Researcher: The target is a DUF1127 domain-containing protein from Roseobacteraceae: MAHALSNTSIGFGPNSSVSKLVTAFKTARARRAIFAQTYSELASLNDRELADIGVARSNIRAIAKKHAESAL

The starting binder is a nanobody: QVQLQESGGGLVQAGGSLRLSCAASGNTDSIKTMGWYRQAPGKERELVAGITSSGRTKYADSVKGRFTISRDNAKNTVYLQMNSLKPEDTAVYYCAVGLLLGSDRPSGLVYWGQGTQVTVSS

A model of the two together, with the target as the first chain:
């Protein structure tokens, strides 16, 4: 009895629909991890240390987001 | 993507000088700190010098007074002037850029150059 009638649209090669979804998920998870690491490192700096690298404390989240997007 | 182009390494006699350069290109908006690490054979990579976008500098104790780091923010280029070179300075020197450069390793989003050999003969 065949219960997998839609399987013909799903491939498992490097360019398949499933492979593209897995890659997108891994990329999103990696980006979130980079964001969390970057945010934590910047948030641990005092105001003088932030000024030394040209970062305002109010901009930490935006900078961490930009870094995460640029890394991938 | 950030690409780093290093130059200035080579062979020099003890007591001599070299100037290293490292130019960053590509998506450079995220670069806040630039600097140099070095690795001698059989040793761990170590920070030599770093400089922030505000110009604050940091040096390994072994190079203080002999090496001077500087940067040109308009060109996204960092320079290391190495004077009074000693055989113990022999290593591959790596340009590094990113958010923060720690004494043991950089942190945050980090890019590395391919390395340039500095050899100081006695």
């Amino acid at each position: 009895m065949a219960h997998a009638l839609s399987n013909t649209s799903i491939g498992f090669g490097p360019n398949s629909s499933v492979s593209k979804l897995v890659t997108a998920f891994k990329t999103a998870r990696a980006r979130r991890a980079i964001f969390a690491q970057t945010y934590s490192e910047l948030a641990s700096l005092n105001d003088r240390e932030l000024a030394d690298i040209g970062v305002a404390r109010s901009n930490i989240r935006a900078i961490a987001k930009k870094h995460a997007e640029s890394a991938l | 993507q950030v690409q780093l182009q290093e130059s200035g390494g080579g062979l020099v006699q003890a007591g001599g000088s070299l100037r290293l350069s490292c130019a960053a290109s590509g998506n450079t908006d995220s670069i806040k700190t630039m600097g140099w690490y070095r690795q001698a054979p059989g040793k761990e990579r170590e920070l030599v010098a770093g400089i922030t976008s505000s110009g604050r500098t940091k040096y390994a104790d072994s190079v203080k007074g002999r090496f001077t780091i500087s940067r040109d923010n308009a060109k996204n280029t960092v320079y290391l002037q190495m004077n009074s070179l000693k055989p113990e300075d022999t290593a591959v020197y790596y340009c590094a850029v990113g958010l923060l450069l720690g004494s043991d390793r950089p942190s945050g989003l980090v890019y590395w150059g391919q390395g340039t050999q500095v050899t100081v003969s006695s």

Where is the site?

Modeller: It spans a helical stretch from target Ile34 to Leu42, a partly looped region from Leu45 to Val55, and the mostly helical end from Ile63 to Leu72. Numbering is sequential along each chain, not by an antibody scheme. All structures and binding effects here are computed, not measured.

Researcher: Relative to the start, is K58N/L99P/V110A a tighter or looser binder?

Modeller: Tighter, by prediction, so this mutant becomes the parent, the design we build on. The start has no reliable pose, but now Pro99 in CDR3 rests against target Thr38 and His67, and Ala110 grazes that histidine. Asn58 in CDR2 makes no lasting contact. Proline may stiffen the loop, though no single swap can be credited.

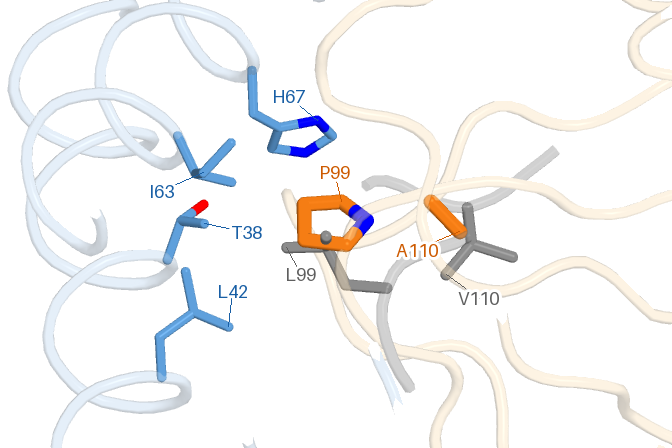
L99P and V110A near target Thr38 and His67, with old side chains gray, new ones orange and target residues blue. Each close-up shows one of several predicted models, with close polar atoms joined by dashes; the text counts only contacts that most of the models share.

Researcher: Rank G108P against the parent: which binds more strongly?

Modeller: The parent, by a wide predicted margin. In CDR3, the Gly108 backbone hydrogen-bonds to target His67, whereas the mutant has no dependable pose. Proline restricts the backbone and lacks an amide hydrogen, which may upset this arrangement.

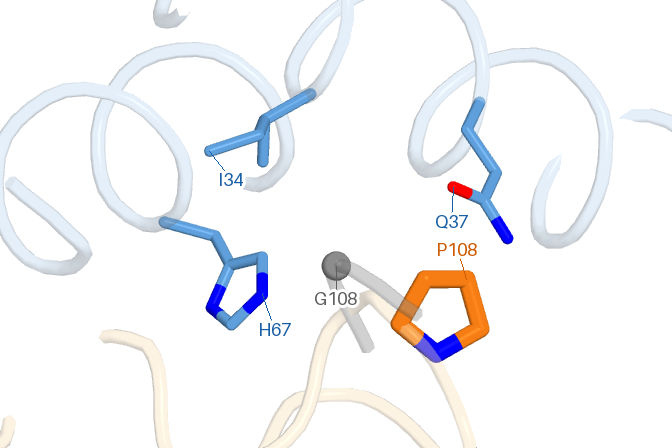
G108P overlaid on the parent's pose, near target Gln37 and His67.

Researcher: Does S54R reduce affinity?

Modeller: No, predicted affinity is about the same, and the parent stays. Either residue at this CDR2 position pairs backbone to backbone with target Asp52. Arginine gives up a second hydrogen bond to that backbone for one to target Ala51, apparently an even trade.

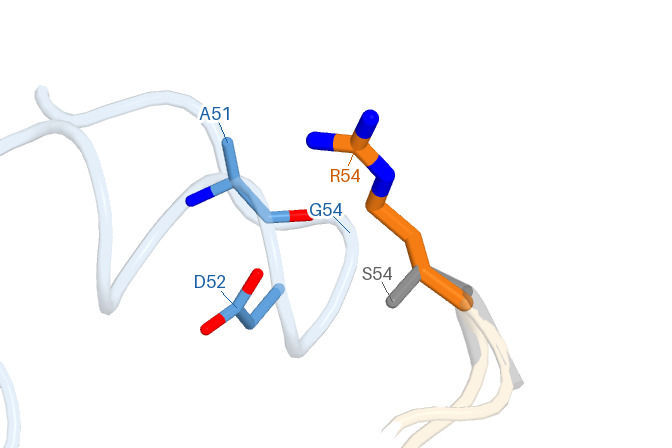
S54R beside target Ala51 and Asp52.

Researcher: Which way does affinity move with L101S/D104P/G108I?

Modeller: Downward, in the model, with no clear pose. Of these CDR3 residues, only Gly108 has a steady contact in the parent, its bond to target His67. Branched isoleucine might distort the loop there, but the other swaps could matter too.

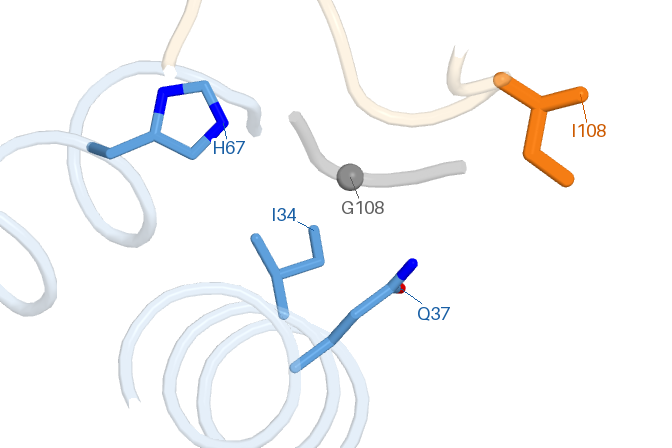
G108I overlaid on the parent's pose, near target Ile34, Gln37 and His67.

Researcher: Would Y111W tighten or loosen the grip?

Modeller: Neither, the prediction suggests, so Tyr111 stays. Tryptophan keeps this CDR3 position against target His67, Ser70 and Ala71 but drops tyrosine's hydrogen bonds. Binder Asp29 and Ser30 also lose hold of target Lys66. The larger ring may compensate.

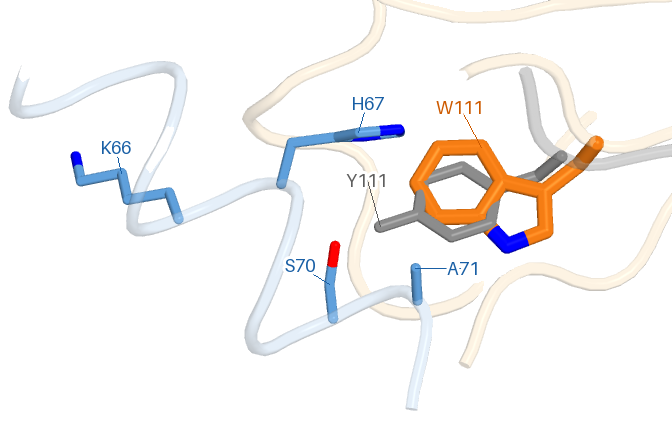
Y111W beside target His67, Ser70 and Ala71.

Researcher: Is N27L/D29R/Y111F tighter or looser than the parent?

Modeller: Far looser, as modelled, with no credible pose. In the parent's CDR1, Asn27 brushes target Ser70 and Asp29 forms a salt bridge with target Lys66. Arginine would put like charges together, while phenylalanine removes Tyr111's hydrogen-bonding hydroxyl. Either could contribute.

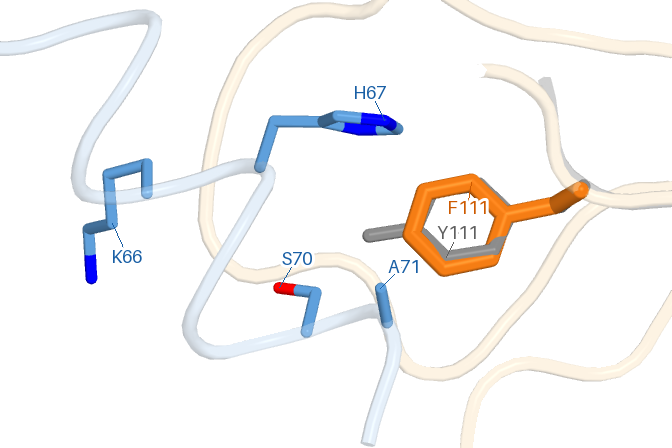
Y111F overlaid on the parent's pose, near target His67 and Ala71.

Researcher: Which binds more strongly, P106G/L109E/Y111K or the parent?

Modeller: The parent is predicted to be much stronger, and this CDR3 mutant cannot be placed reliably. Pro106 has no stable contact, but Leu109 lies against target Thr38 and Glu41, where glutamate could be repelled. Lysine also removes the ring resting on target His67, Ser70 and Ala71.

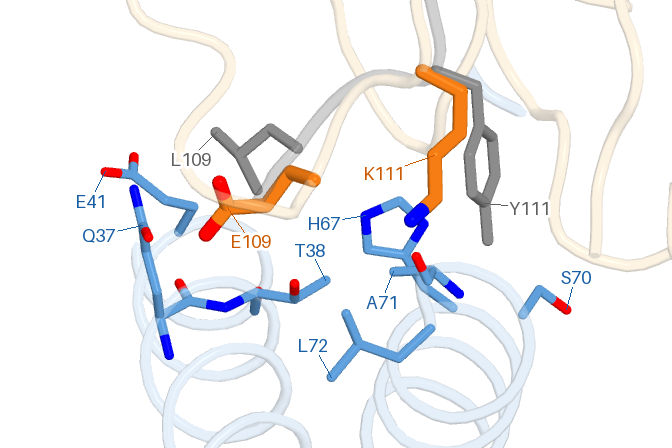
L109E and Y111K overlaid on the parent's pose, near target Thr38, Glu41 and His67.

Researcher: Does N27E/S54R/L101P reduce affinity?

Modeller: No, it raises predicted affinity, and all three swaps are kept. Pro101 in CDR3 meets hydrophobic target Leu45 and Ile53, where leucine had no steady contact. Glu27 sits more fully against target Ser70, and Arg54 bonds to the backbone of target Ala51. Meanwhile, Leu100 loses target Ile53, and Tyr111 its hydrogen bonds to target His67. Since S54R alone is neutral, the gain probably involves the other swaps.

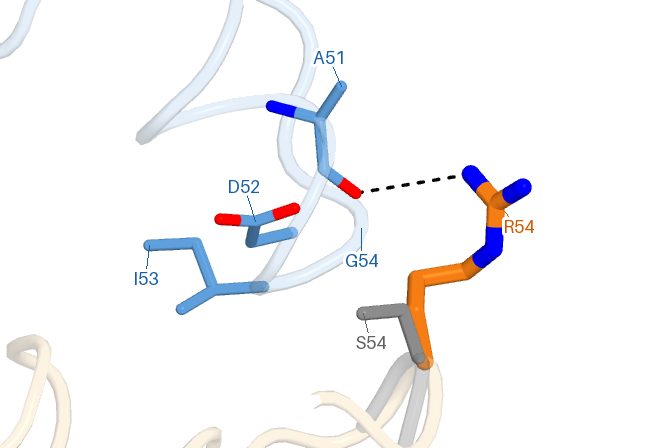
S54R beside target Ala51, Asp52 and Ile53.

Researcher: Where does affinity go with R54K/L100Y/Y111Q?

Modeller: Sharply downward, by prediction, leaving no trustworthy pose. Lysine keeps the charge beside target Asp52. However, tyrosine may crowd the spot where CDR3's Leu100 meets target Glu41 and Leu42, and glutamine removes Tyr111's ring from target His67. Their effects cannot be separated.

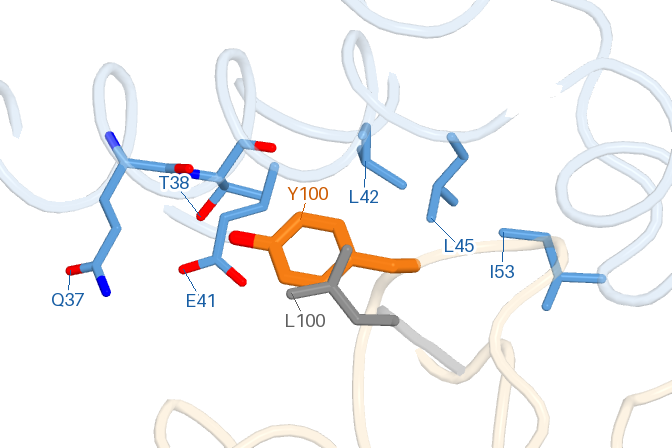
L100Y overlaid on the parent's pose, near target Glu41 and Leu42.

Researcher: Would T33S tighten or loosen the grip?

Modeller: Tighten it, in the model, so Ser33 joins the parent. This CDR1 residue loses a methyl group and only skims target Ile53 before and after. Binder Arg54 gains contact with target Gly54, perhaps through a small shift, but the local contacts don't explain the improvement.

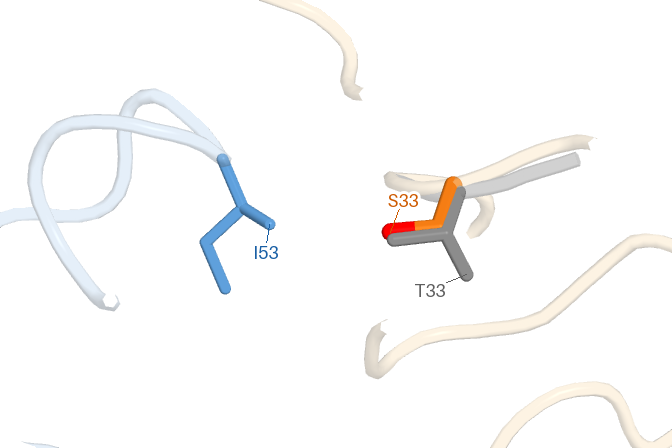
T33S near target Ile53.

Researcher: Is S30V/T52I/S107L a tighter or looser binder?

Modeller: Much looser, as computed, with no settled pose. Ser30 in CDR1 nestles against target Lys66 and His67, Thr52 in CDR2 bonds to the backbone of target Asp52, and Ser107 in CDR3 bonds to target Thr38 and Glu41. Replacing their hydroxyls with bulkier hydrocarbon plausibly costs both hydrogen bonds and fit.

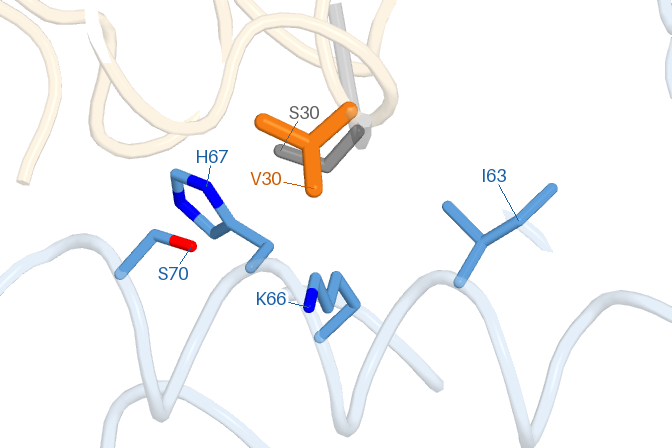
S30V near target Lys66 and His67.

Researcher: How does D104P rank against the parent?

Modeller: The parent is predicted to bind far more strongly, and the mutant's placement is uncertain. Asp104 has no persistent target contact, so contacts don't explain this. Proline may force an unsuitable shape on CDR3.

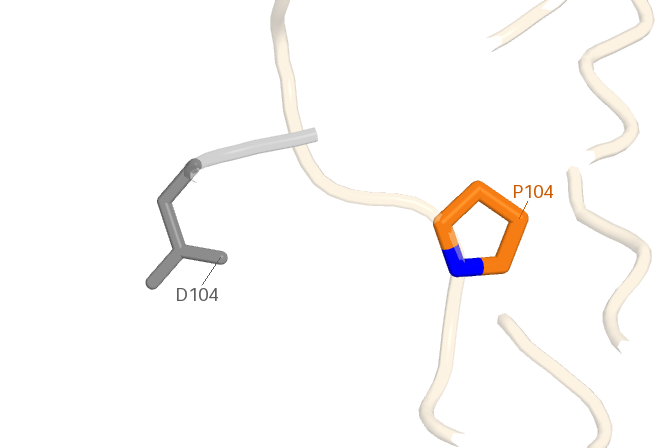
D104P overlaid on the parent's pose, with no target residue close enough to draw.

Researcher: Does G108P reduce the current parent's affinity?

Modeller: No, here it raises predicted affinity and is carried forward. In this parent, Gly108 no longer bonds to target His67, which may be why proline now fits. Pro108 only brushes target Gln37. Elsewhere, binder Ser30 gains a hydrogen bond to target His67, while binder Arg105 loses its salt bridge to target Glu49. The same swap can have opposite effects in different parents.

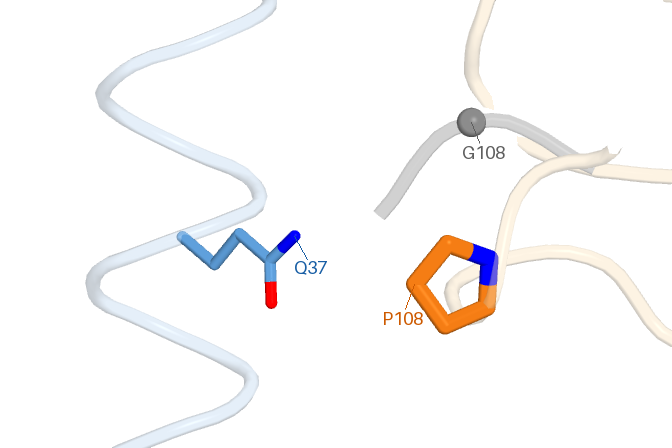
G108P near target Gln37, with the old binder overlaid on the new pose.

Researcher: Which direction does affinity move with R54K?

Modeller: Predicted affinity stays roughly put, and Arg54 remains. Lysine keeps the backbone pairing with target Asp52 and the contact with target Gly54, so arginine's particular head group seems unnecessary.

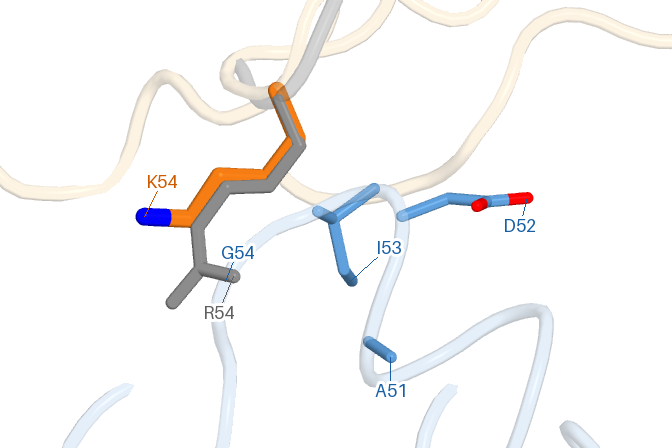
R54K beside target Asp52 and Gly54.

Researcher: Would R54D tighten or loosen the grip?

Modeller: Loosen it greatly, the model suggests, with no convincing pose. Arg54 lies against target Asp52, so aspartate would bring two negative charges together. Since serine matches arginine in an earlier parent, repulsion is a likelier cause than a need for positive charge.

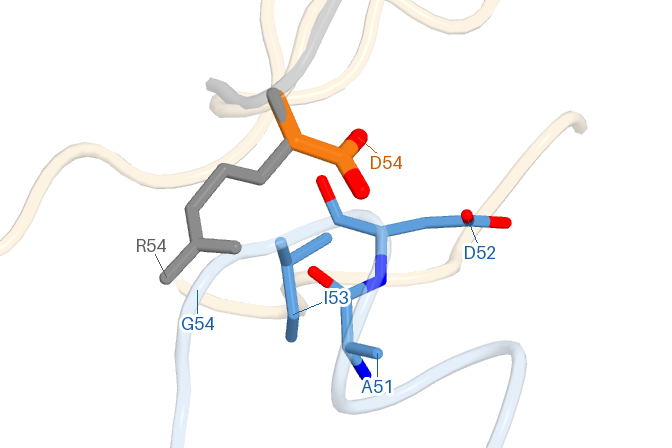
R54D overlaid on the parent's pose, near target Asp52.

Researcher: Is T52S/R54M/L100M tighter or looser?

Modeller: Far looser, by prediction, and no pose is secure. Thr52 fits against target Asp52 and Ile53, Arg54 against target Asp52 and Gly54, and Leu100 against target Glu41 and Leu42. Losing threonine's methyl and leucine's branched shape may weaken that fit, but no swap is isolated.

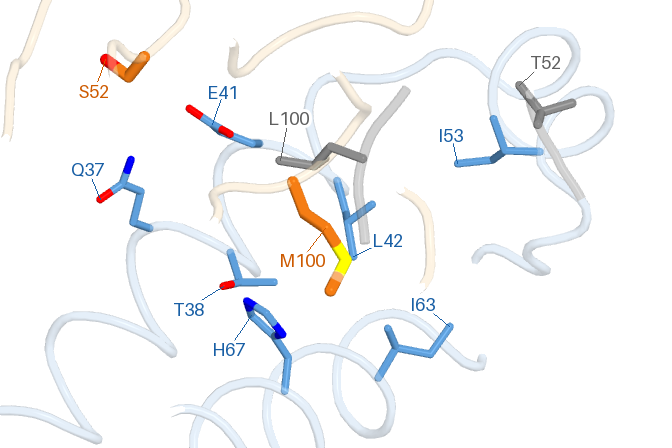
L100M and T52S with target Glu41, Leu42 and Ile53.

Researcher: Rank S53R against the parent: which is stronger?

Modeller: The parent, as modelled. Ser53 in CDR2 hydrogen-bonds to the backbone of target Ile53, whereas arginine merely leans on that residue. The added bulk apparently doesn't repay the lost bond.

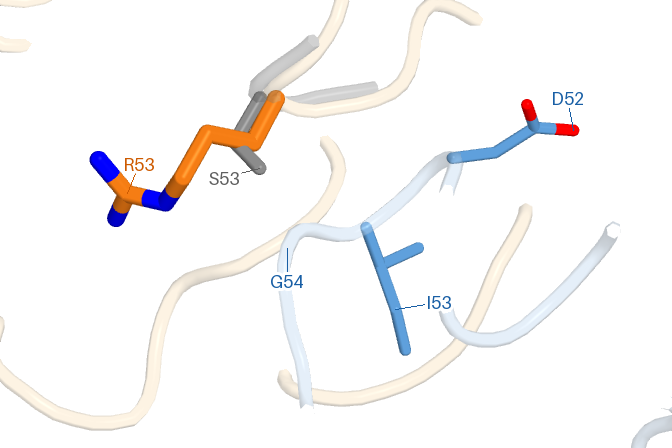
S53R beside target Ile53.

Researcher: Does D29T/R54N/P99Y reduce affinity?

Modeller: Yes, predicted affinity falls steeply, with no reliable pose. Threonine cannot keep Asp29's salt bridge to target Lys66, asparagine shortens the side chain beside target Asp52, and tyrosine may not fit where Pro99 meets target Thr38 and His67. Any of these could contribute.

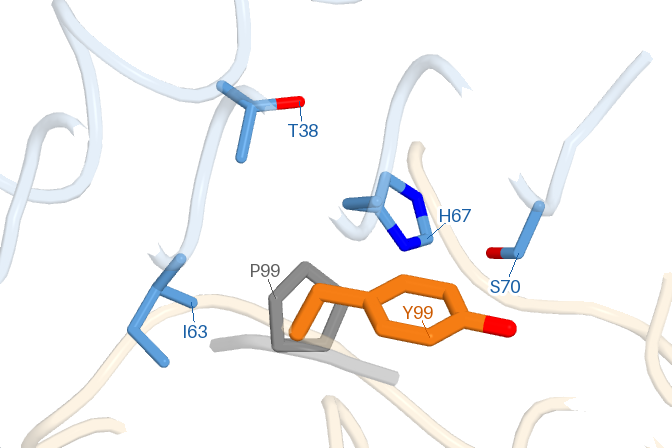
P99Y overlaid on the parent's pose, near target Thr38 and His67.

Researcher: Which design is best overall?

Modeller: The one carrying N27E/T33S/S54R/K58N/L99P/L101P/G108P/V110A. It is predicted to bind far better than the start, with moderate confidence in its interface. Its sequence is: QVQLQESGGGLVQAGGSLRLSCAASGETDSIKSMGWYRQAPGKERELVAGITSRGRTNYADSVKGRFTISRDNAKNTVYLQMNSLKPEDTAVYYCAVGPLPGSDRPSPLAYWGQGTQVTVSS

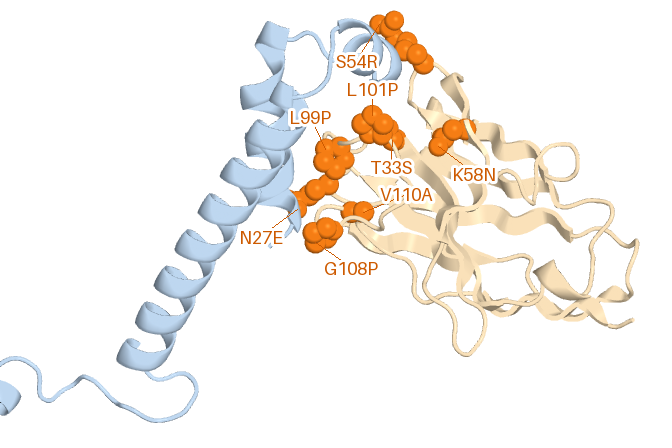
The final complex, with the target pale blue, the binder pale orange and side chains that differ from the start as orange spheres.

Researcher: What does this target want from a binder?

Modeller: The predictions favor compact nonpolar side chains in CDR3: Pro99 against target Thr38 and His67, Leu100 against target Glu41 and Leu42, Pro101 against target Leu45 and Ile53, and Leu109 against target Gln37 and Thr38. They also favor tyrosine or tryptophan at binder position 111, against target His67 and Ala71.

In CDR1, they favor acidic Asp29 facing target Lys66, small polar Ser30 at target His67, and serine over threonine at 33. In CDR2, Thr52, Ser53 and residue 54 bond to the backbone of target Asp52 and Ile53, while binder Arg56 forms a salt bridge with that aspartate. Serine, arginine and lysine all appear acceptable at 54.

They argue against aspartate at binder position 54, arginine at 53 and proline at 104. Less certainly, because the swaps come in groups, they discourage reversing the charge at 29, greasy replacements for interface hydroxyls, large rings at 99 or 100, and losing the ring at 111. Proline at 108 is favored only in the parent where glycine's bond to target His67 is already gone.